# Designing a minibinder against a bacterial response regulator

The target was a two-component system DNA-binding response regulator from Gammaproteobacteria.

Target sequence: MARGEFREDLYYRLNVVSLKIPALAERTEDIPLLANHLLRQAAERHKPFVRAFSTDAMKRLMTASWPGNVRQLVNVIEQCVALTSSPVISDALVEQALEGENTGAANLC

Starting binder: SNMERRRLAFNETMDHIIEFMLTVEDIFEENGEKGGQVVLRLKKDGEAEVTVRVKSPKVRRLVEREARRVKRIIREINKKYQ

Backbone model:
């Protein structure tokens, strides 16, 4: 029978991307698409070995409040890529990057 | 392959969709538009449709201009990878 709601092959063939601006937190279904694309983009630029978010990392991204909407999501993911030494981004790293948005660039030194 | 071409076109298209989203967020912020909504639908034929629901006529004109631009870029990407 059906394997669930998210099927990668159906996604690409039936791809009707419906992205709503500005309320990212109100459309959490947009987050996996955006986050995975942003991860690929940042990885290609900085750390090609980075491949994916863990399941728990994605859950954390989907439960965040995103007051900075897409711009905040971009920044969080770039920070995850910058800090990781693993091909899979952990939920702990996502949490650290989310907290880094509050105390930010001052801690990069 | 046809699958690889579609994947590459989709990835390049997403780059521009995200830039469009960021531009709309900037337009909303700079003009004080509250409660505005823009929906971009990327259809299976590769064409994009954009629905704009905003209060300010100025914001509507600015967003619609950017929507026309991103739709043109997406069409060009589809030609590149056909």
């Amino acid at each position: 029978m059906a394997r669930g709601e998210f099927r990668e092959d159906l996604y690409y063939r039936l791809n009707v991307v419906s992205l709503k601006i500005p309320a990212l937190a109100e459309r959490t279904e947009d987050i996996p698409l955006l986050a995975n694309h942003l991860l690929r983009q940042a990885a290609e630029r900085h750390k090609p070995f980075v491949r994916a978010f863990s399941t728990d990392a994605m859950k954390r991204l989907m439960t965040a409040s995103w007051p900075g909407n897409v711009r905040q999501l971009v920044n969080v993911i770039e920070q995850c890529v910058a800090l990781t030494s693993s091909p899979v981004i952990s939920d702990a790293l996502v949490e650290q990057a989310l907290e880094g948005e509050n105390t930010g660039a001052a801690n990069l030194c | 392959s046809n699958m690889e071409r579609r994947r590459l076109a989709f990835n390049e298209t997403m780059d521009h969709i995200i830039e469009f989203m960021l531009t709309v967020e900037d337009i909303f912020e700079e003009n004080g538009e509250k409660g505005g909504q823009v929906v971009l639908r990327l259809k299976k034929d590769g064409e994009a449709e954009v629905t704009v629901r905003v209060k300010s006529p100025k914001v509507r004109r600015l967003v619609e201009r950017e929507a026309r631009r991103v739709k043109r870029i997406i069409r060009e990407i589809n030609k590149k990878y056909q």

None of these binders was made or assayed; all structures and binding effects are predictions.

## The first helix and first strand

The first mutant, D15->A + V24->A + L42->M, underperformed the starting design in silico. On the binder's first helix, D15 had hydrogen-bonded to target H37 and Q41, whereas alanine kept only a backbone bond to H37. Binder A24 scarcely reached target I21, while M42, on the strand, preserved the contacts with target V17. The shortened helix side chains were the likelier cost.

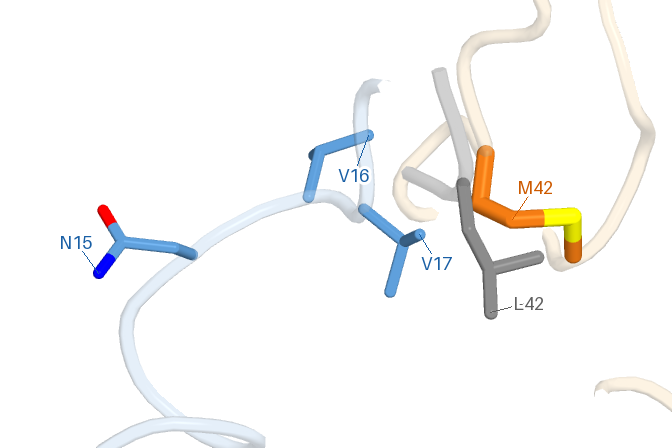
L42->M beside target N15, V16 and V17, with the old side chain gray, the new one orange and target residues blue. Here and below, any dashes link polar atoms that lie close in one sampled model; the description keeps to bonds found in a majority of the models.

M14->T + L40->I also underperformed. Binder M14 had lain against target L33 and H37, but the shorter threonine reached only H37. Binder I40 retained the backbone hydrogen bond to target L19, although nearby binder V38 lost its packing against target I21. Either mutation could have loosened the hydrophobic fit.

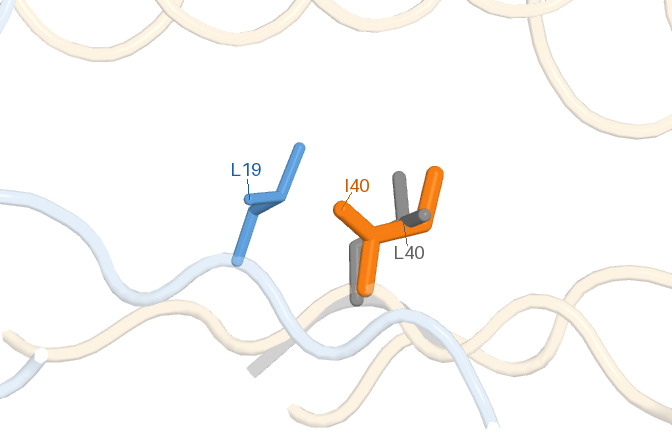
L40->I beside target L19.

With D15->K + L22->W + V38->W, the design underperformed severely and could not be placed reliably on the target. Binder L22 had rested against target V70 and R71, and binder V38 against target I21. Tryptophans may have crowded these sites, and lysine may have disrupted the hydrogen bonds to target H37 and Q41.

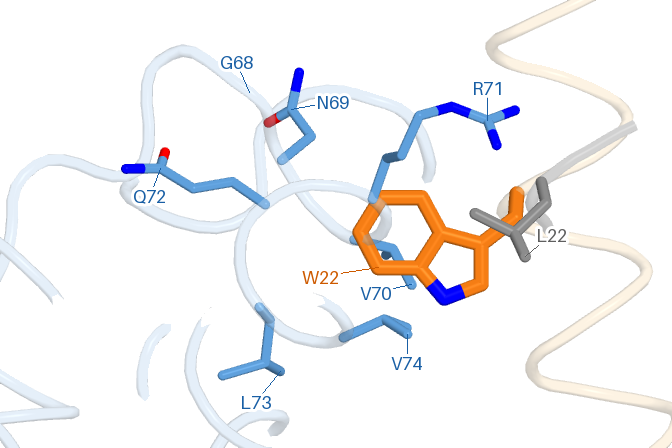
L22->W, overlaid on the parent's pose, near target V70 and R71.

## Around target L19 to P22

R5->K + F28->W + Q37->E outperformed the starting design in silico and became the parent. On the binder's strand, E37 kept glutamine's packing against target K20 and added a salt bridge, pairing opposite charges. On the helix, W28 offered target P22 a broader aromatic face than phenylalanine had. Binder position 5 made no lasting contact in either form.

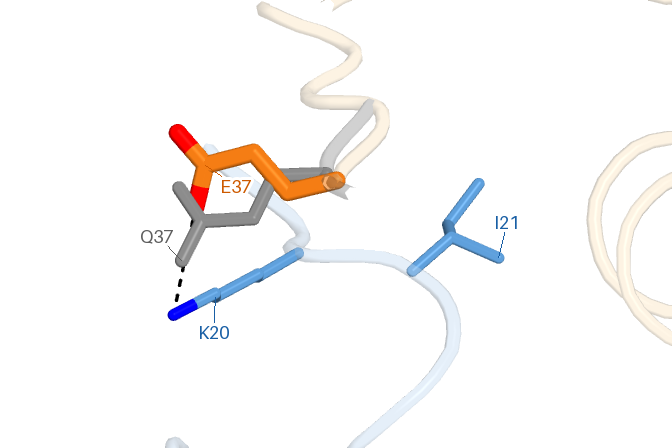
Q37->E beside target K20 and I21.

R7->P + L40->I roughly matched the parent and was not kept. Binder R7 had only grazed target D9, so proline removed little contact, and I40 again held the backbone bond to target L19. This tolerance of isoleucine suggested that M14->T had been the costlier half of the earlier pair.

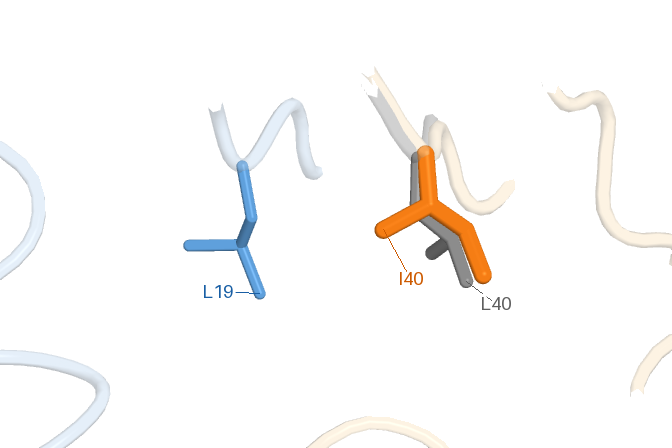
L40->I next to target L19.

The mutant N11->F + M21->F + R41->Y underperformed. Binder F11 exchanged a hydrogen bond to target R40 for packing against H37 and R40, and binder Y41 settled against target S18, which arginine had only brushed. Binder F21 still met target L19 and I21 but lost L34. Flexible methionine may have fitted among these three side chains better than a rigid ring.

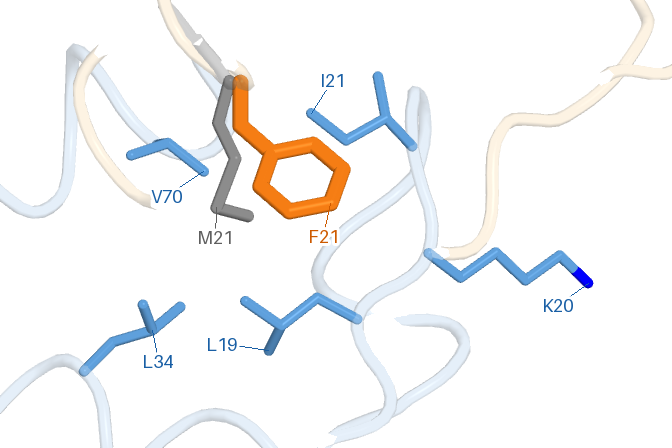
M21->F among target L19, I21 and L34.

W28->F + E37->Q, which restored two starting residues, underperformed the parent. Binder F28 still lay against target P22, but Q37 lost the salt bridge and hardly touched target K20. Since binder K5 remained, the earlier gain probably came from W28, E37 or both.

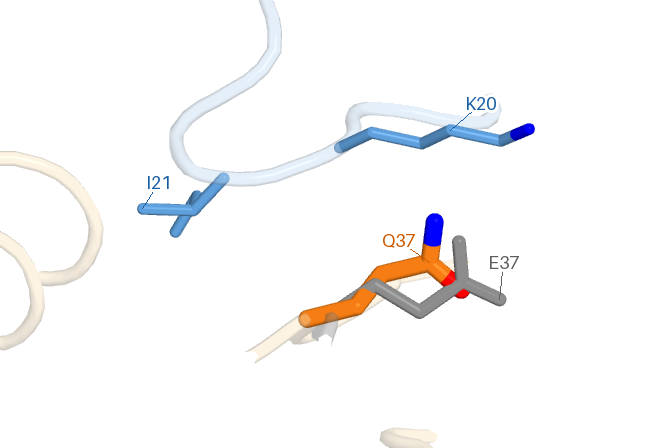
E37->Q beside target K20 and I21.

## The paired strands

L40->N + K43->V underperformed by a wide margin, yielding no dependable binding mode. Binder K43 had only skimmed target V16, whereas L40 had paired its backbone with target L19. Asparagine is more polar and less suited to strands than leucine or isoleucine, so it may have destabilized the pairing.

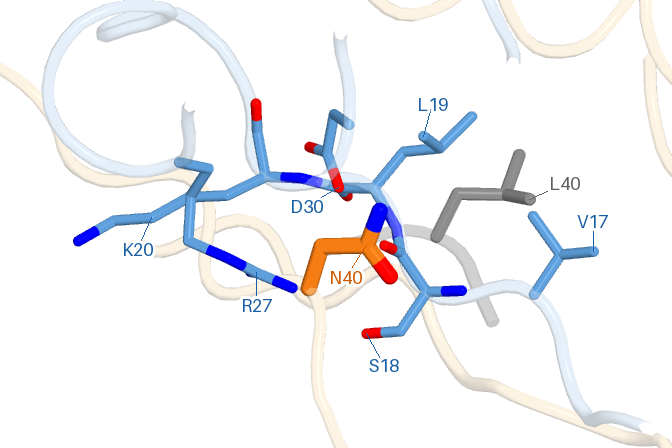
L40->N, overlaid on the parent's pose, near target V17, S18 and L19.

W28->V + L42->K greatly underperformed as well, and the binder adopted a different pose. The small valine lost the ring's contact with target P22. Binder L42 had shared a backbone bond with target V17; K42 instead bonded to the backbone of target E26 and leaned on T28. A charge may have been unwelcome where leucine and methionine had both maintained the pairing.

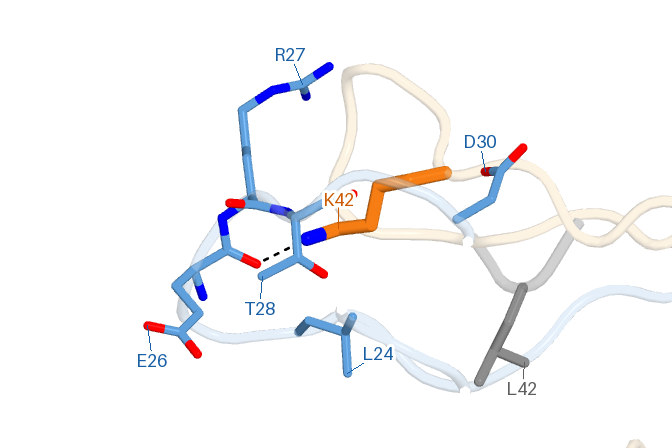
L42->K near target E26 and T28, with the parent overlaid on the mutant's pose.

## The helix's N-terminal region and target Y12

M3->E + N11->F outperformed the parent in silico and replaced it. Binder M3 had made no stable contact, but E3 lay against target Y12. Binder F11 gave up the hydrogen bond to target R40 and packed against E8 and R40, while binder K44 gained contact with target N15. The wider contact surface plausibly helped, and F11 now seemed an unlikely cause of the earlier triple mutant's decline.

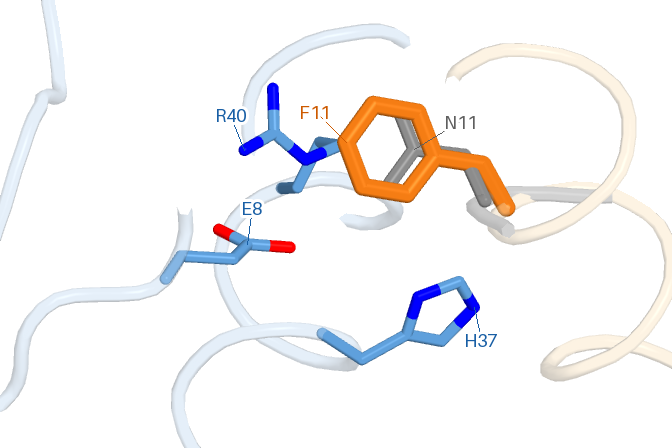
N11->F among target E8, H37 and R40.

For R7->K + V24->R, the result was severe underperformance, with no convincing complex. Binder R7 had rested on target Y12, close to the like charge of target R40, and lysine conserved that charge. The more drastic mutation put a long, charged arginine where binder V24 had met hydrophobic target I21, making it the stronger suspect.

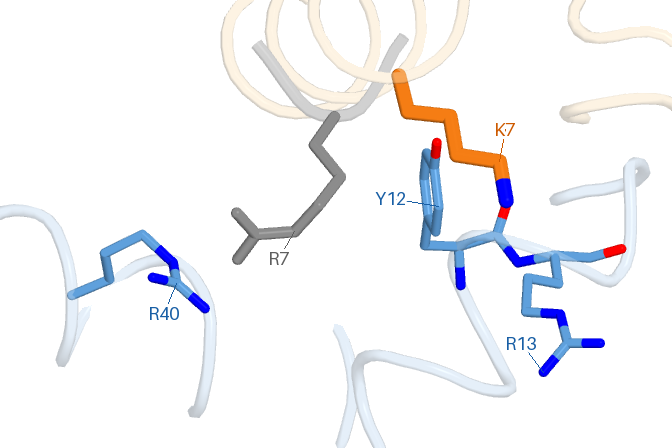
R7->K, overlaid on the parent's pose, near target Y12, R13 and R40.

E3->L + I17->M underperformed. Binder L3 lost glutamate's packing against target Y12 and merely brushed D9, while binder M17 made fuller contact with target L19 than isoleucine had. Added hydrophobic contact was therefore no guarantee of improvement; glutamate may have suited this polar part of the target better than leucine or methionine.

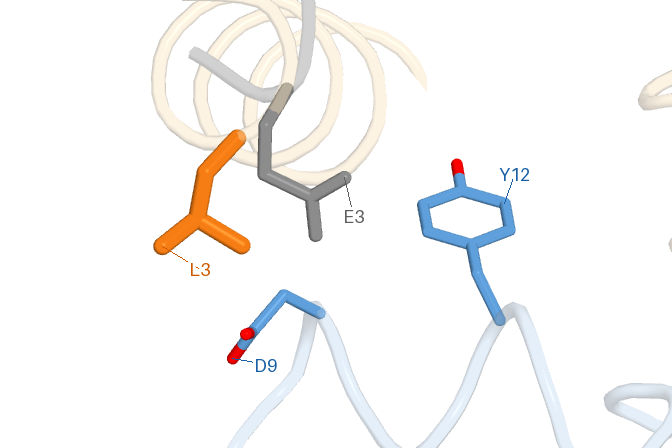
E3->L beside target D9 and Y12.

## The target's loops and the H37 patch

V24->L + R41->P + K44->T underperformed heavily, and the pose shifted. Binder L24 still met target I21, but P41 lost the packing against target S18, and T44, in a loop, lost both the backbone bond and the packing with target N15. The salt bridge to target K20 also disappeared. Proline, which lacks a backbone NH, may have distorted the binder's strand.

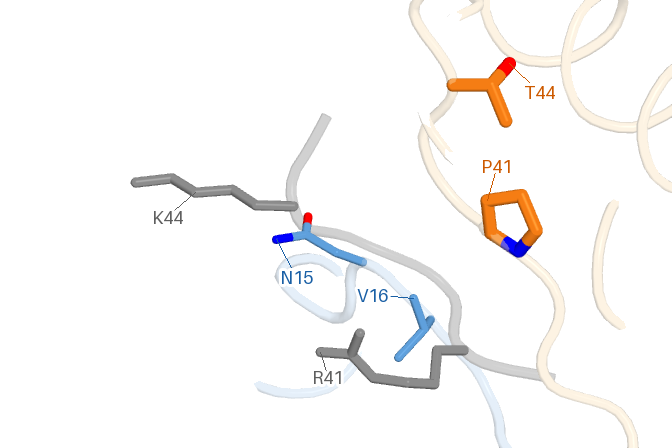
R41->P + K44->T near target N15 and V16, with the parent overlaid on the mutant's pose.

F20->R + E25->M underperformed sharply, leaving the binder's placement uncertain. Binder F20 had covered target I21, and E25 had packed against target N69 and V70 while hydrogen-bonding to the backbone of V70 and R71. Methionine could hardly replace a carboxylate as an acceptor, and arginine brought charge to a hydrophobic contact; either might have been enough.

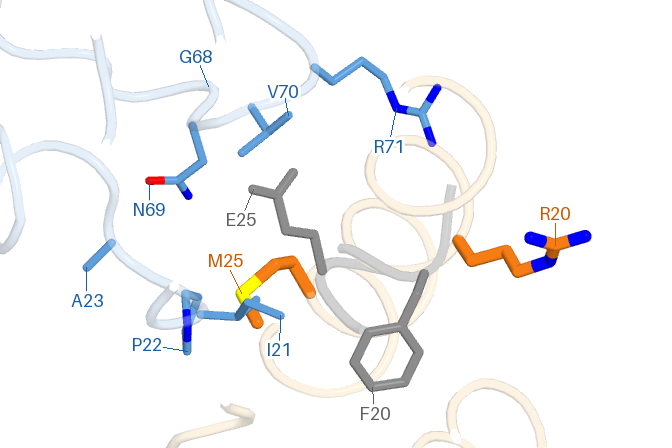
F20->R + E25->M, overlaid on the parent's pose, near target I21, N69, V70 and R71.

D15->N + P57->K outperformed the parent in silico and was carried forward. Binder N15 kept aspartate's hydrogen bonds to target H37 and Q41 without the charge, and position 57, on the binder's second helix, had no persistent contact before or after. Elsewhere, binder E25 gained packing against target P22, and binder F11 lost target E8. These small changes did not clearly explain the gain.

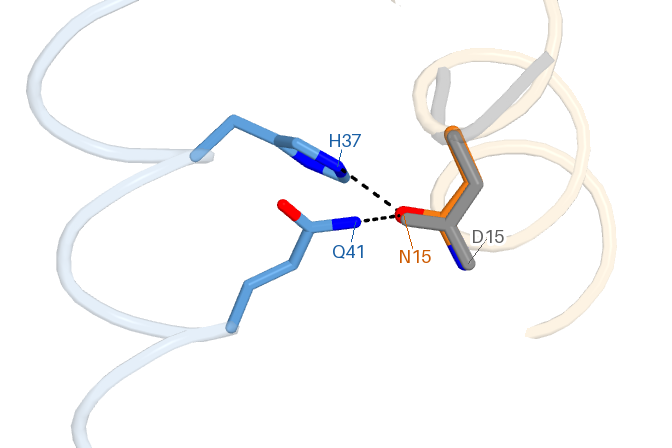
D15->N beside target H37 and Q41.

R7->F + E25->H underperformed drastically and gave no trustworthy pose. Binder R7 had only a glancing contact with target Y12 in this parent, whereas E25 had bonded to the backbone of target V70 and R71. Both mutants that replaced E25 fared very poorly, which pointed to a need for glutamate, although neither changed it alone.

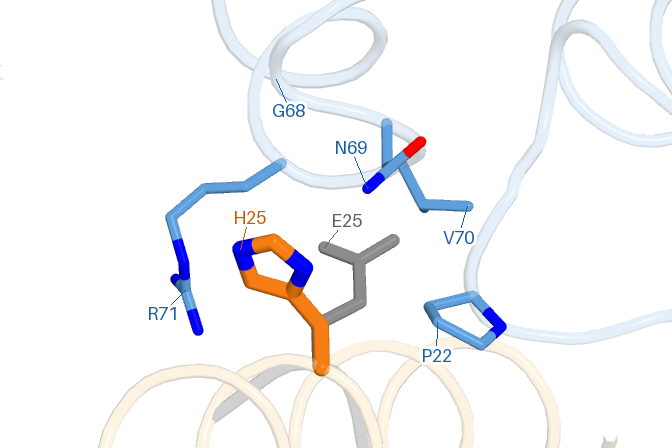
E25->H, overlaid on the parent's pose, near target P22, N69, V70 and R71.

## The whole interface

The best design carried M3->E + R5->K + N11->F + D15->N + F28->W + Q37->E + P57->K. It far outperformed the starting binder in silico, with a confidently predicted interface.

Final sequence: SNEEKRRLAFFETMNHIIEFMLTVEDIWEENGEKGGEVVLRLKKDGEAEVTVRVKSKKVRRLVEREARRVKRIIREINKKYQ

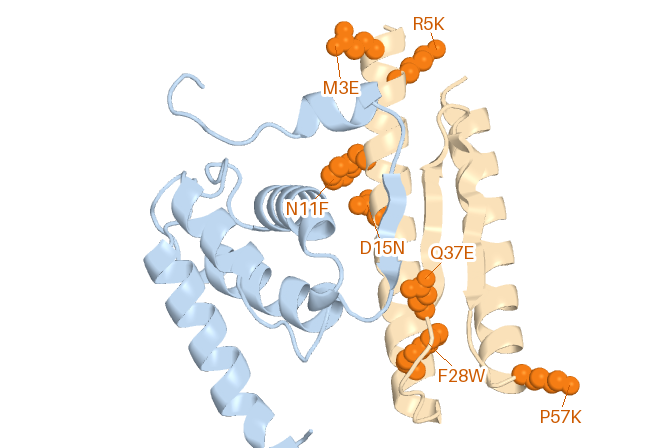
The final complex, with the target pale blue, the binder pale orange and side chains that differ from the start as orange spheres.

The predictions favored a binder helix with a hydrophobic face: F10, M14 and I18 against the target helix bearing L33, L34 and H37, flexible M21 among target L19, I21 and L34, and F20 and V24 on target I21. Aromatic F11 and W28 extended this face to target R40 and P22, respectively. Alongside it, binder V38, L40 and L42 paired their backbones with target I21, L19 and V17.

Around that core, the predictions favored acidic binder residues: E25 for the backbone of target V70 and R71, and E3, D26 and E37 for salt bridges with target R13, R71 and K20. Binder position 15 did best with a side chain that hydrogen-bonded to target H37 and Q41. The changes to avoid, all inferred from combined mutations, were replacing E25, shrinking or charging the hydrophobic contacts, crowding positions 21, 22 and 38 with large rings, and putting proline or asparagine into the paired strand.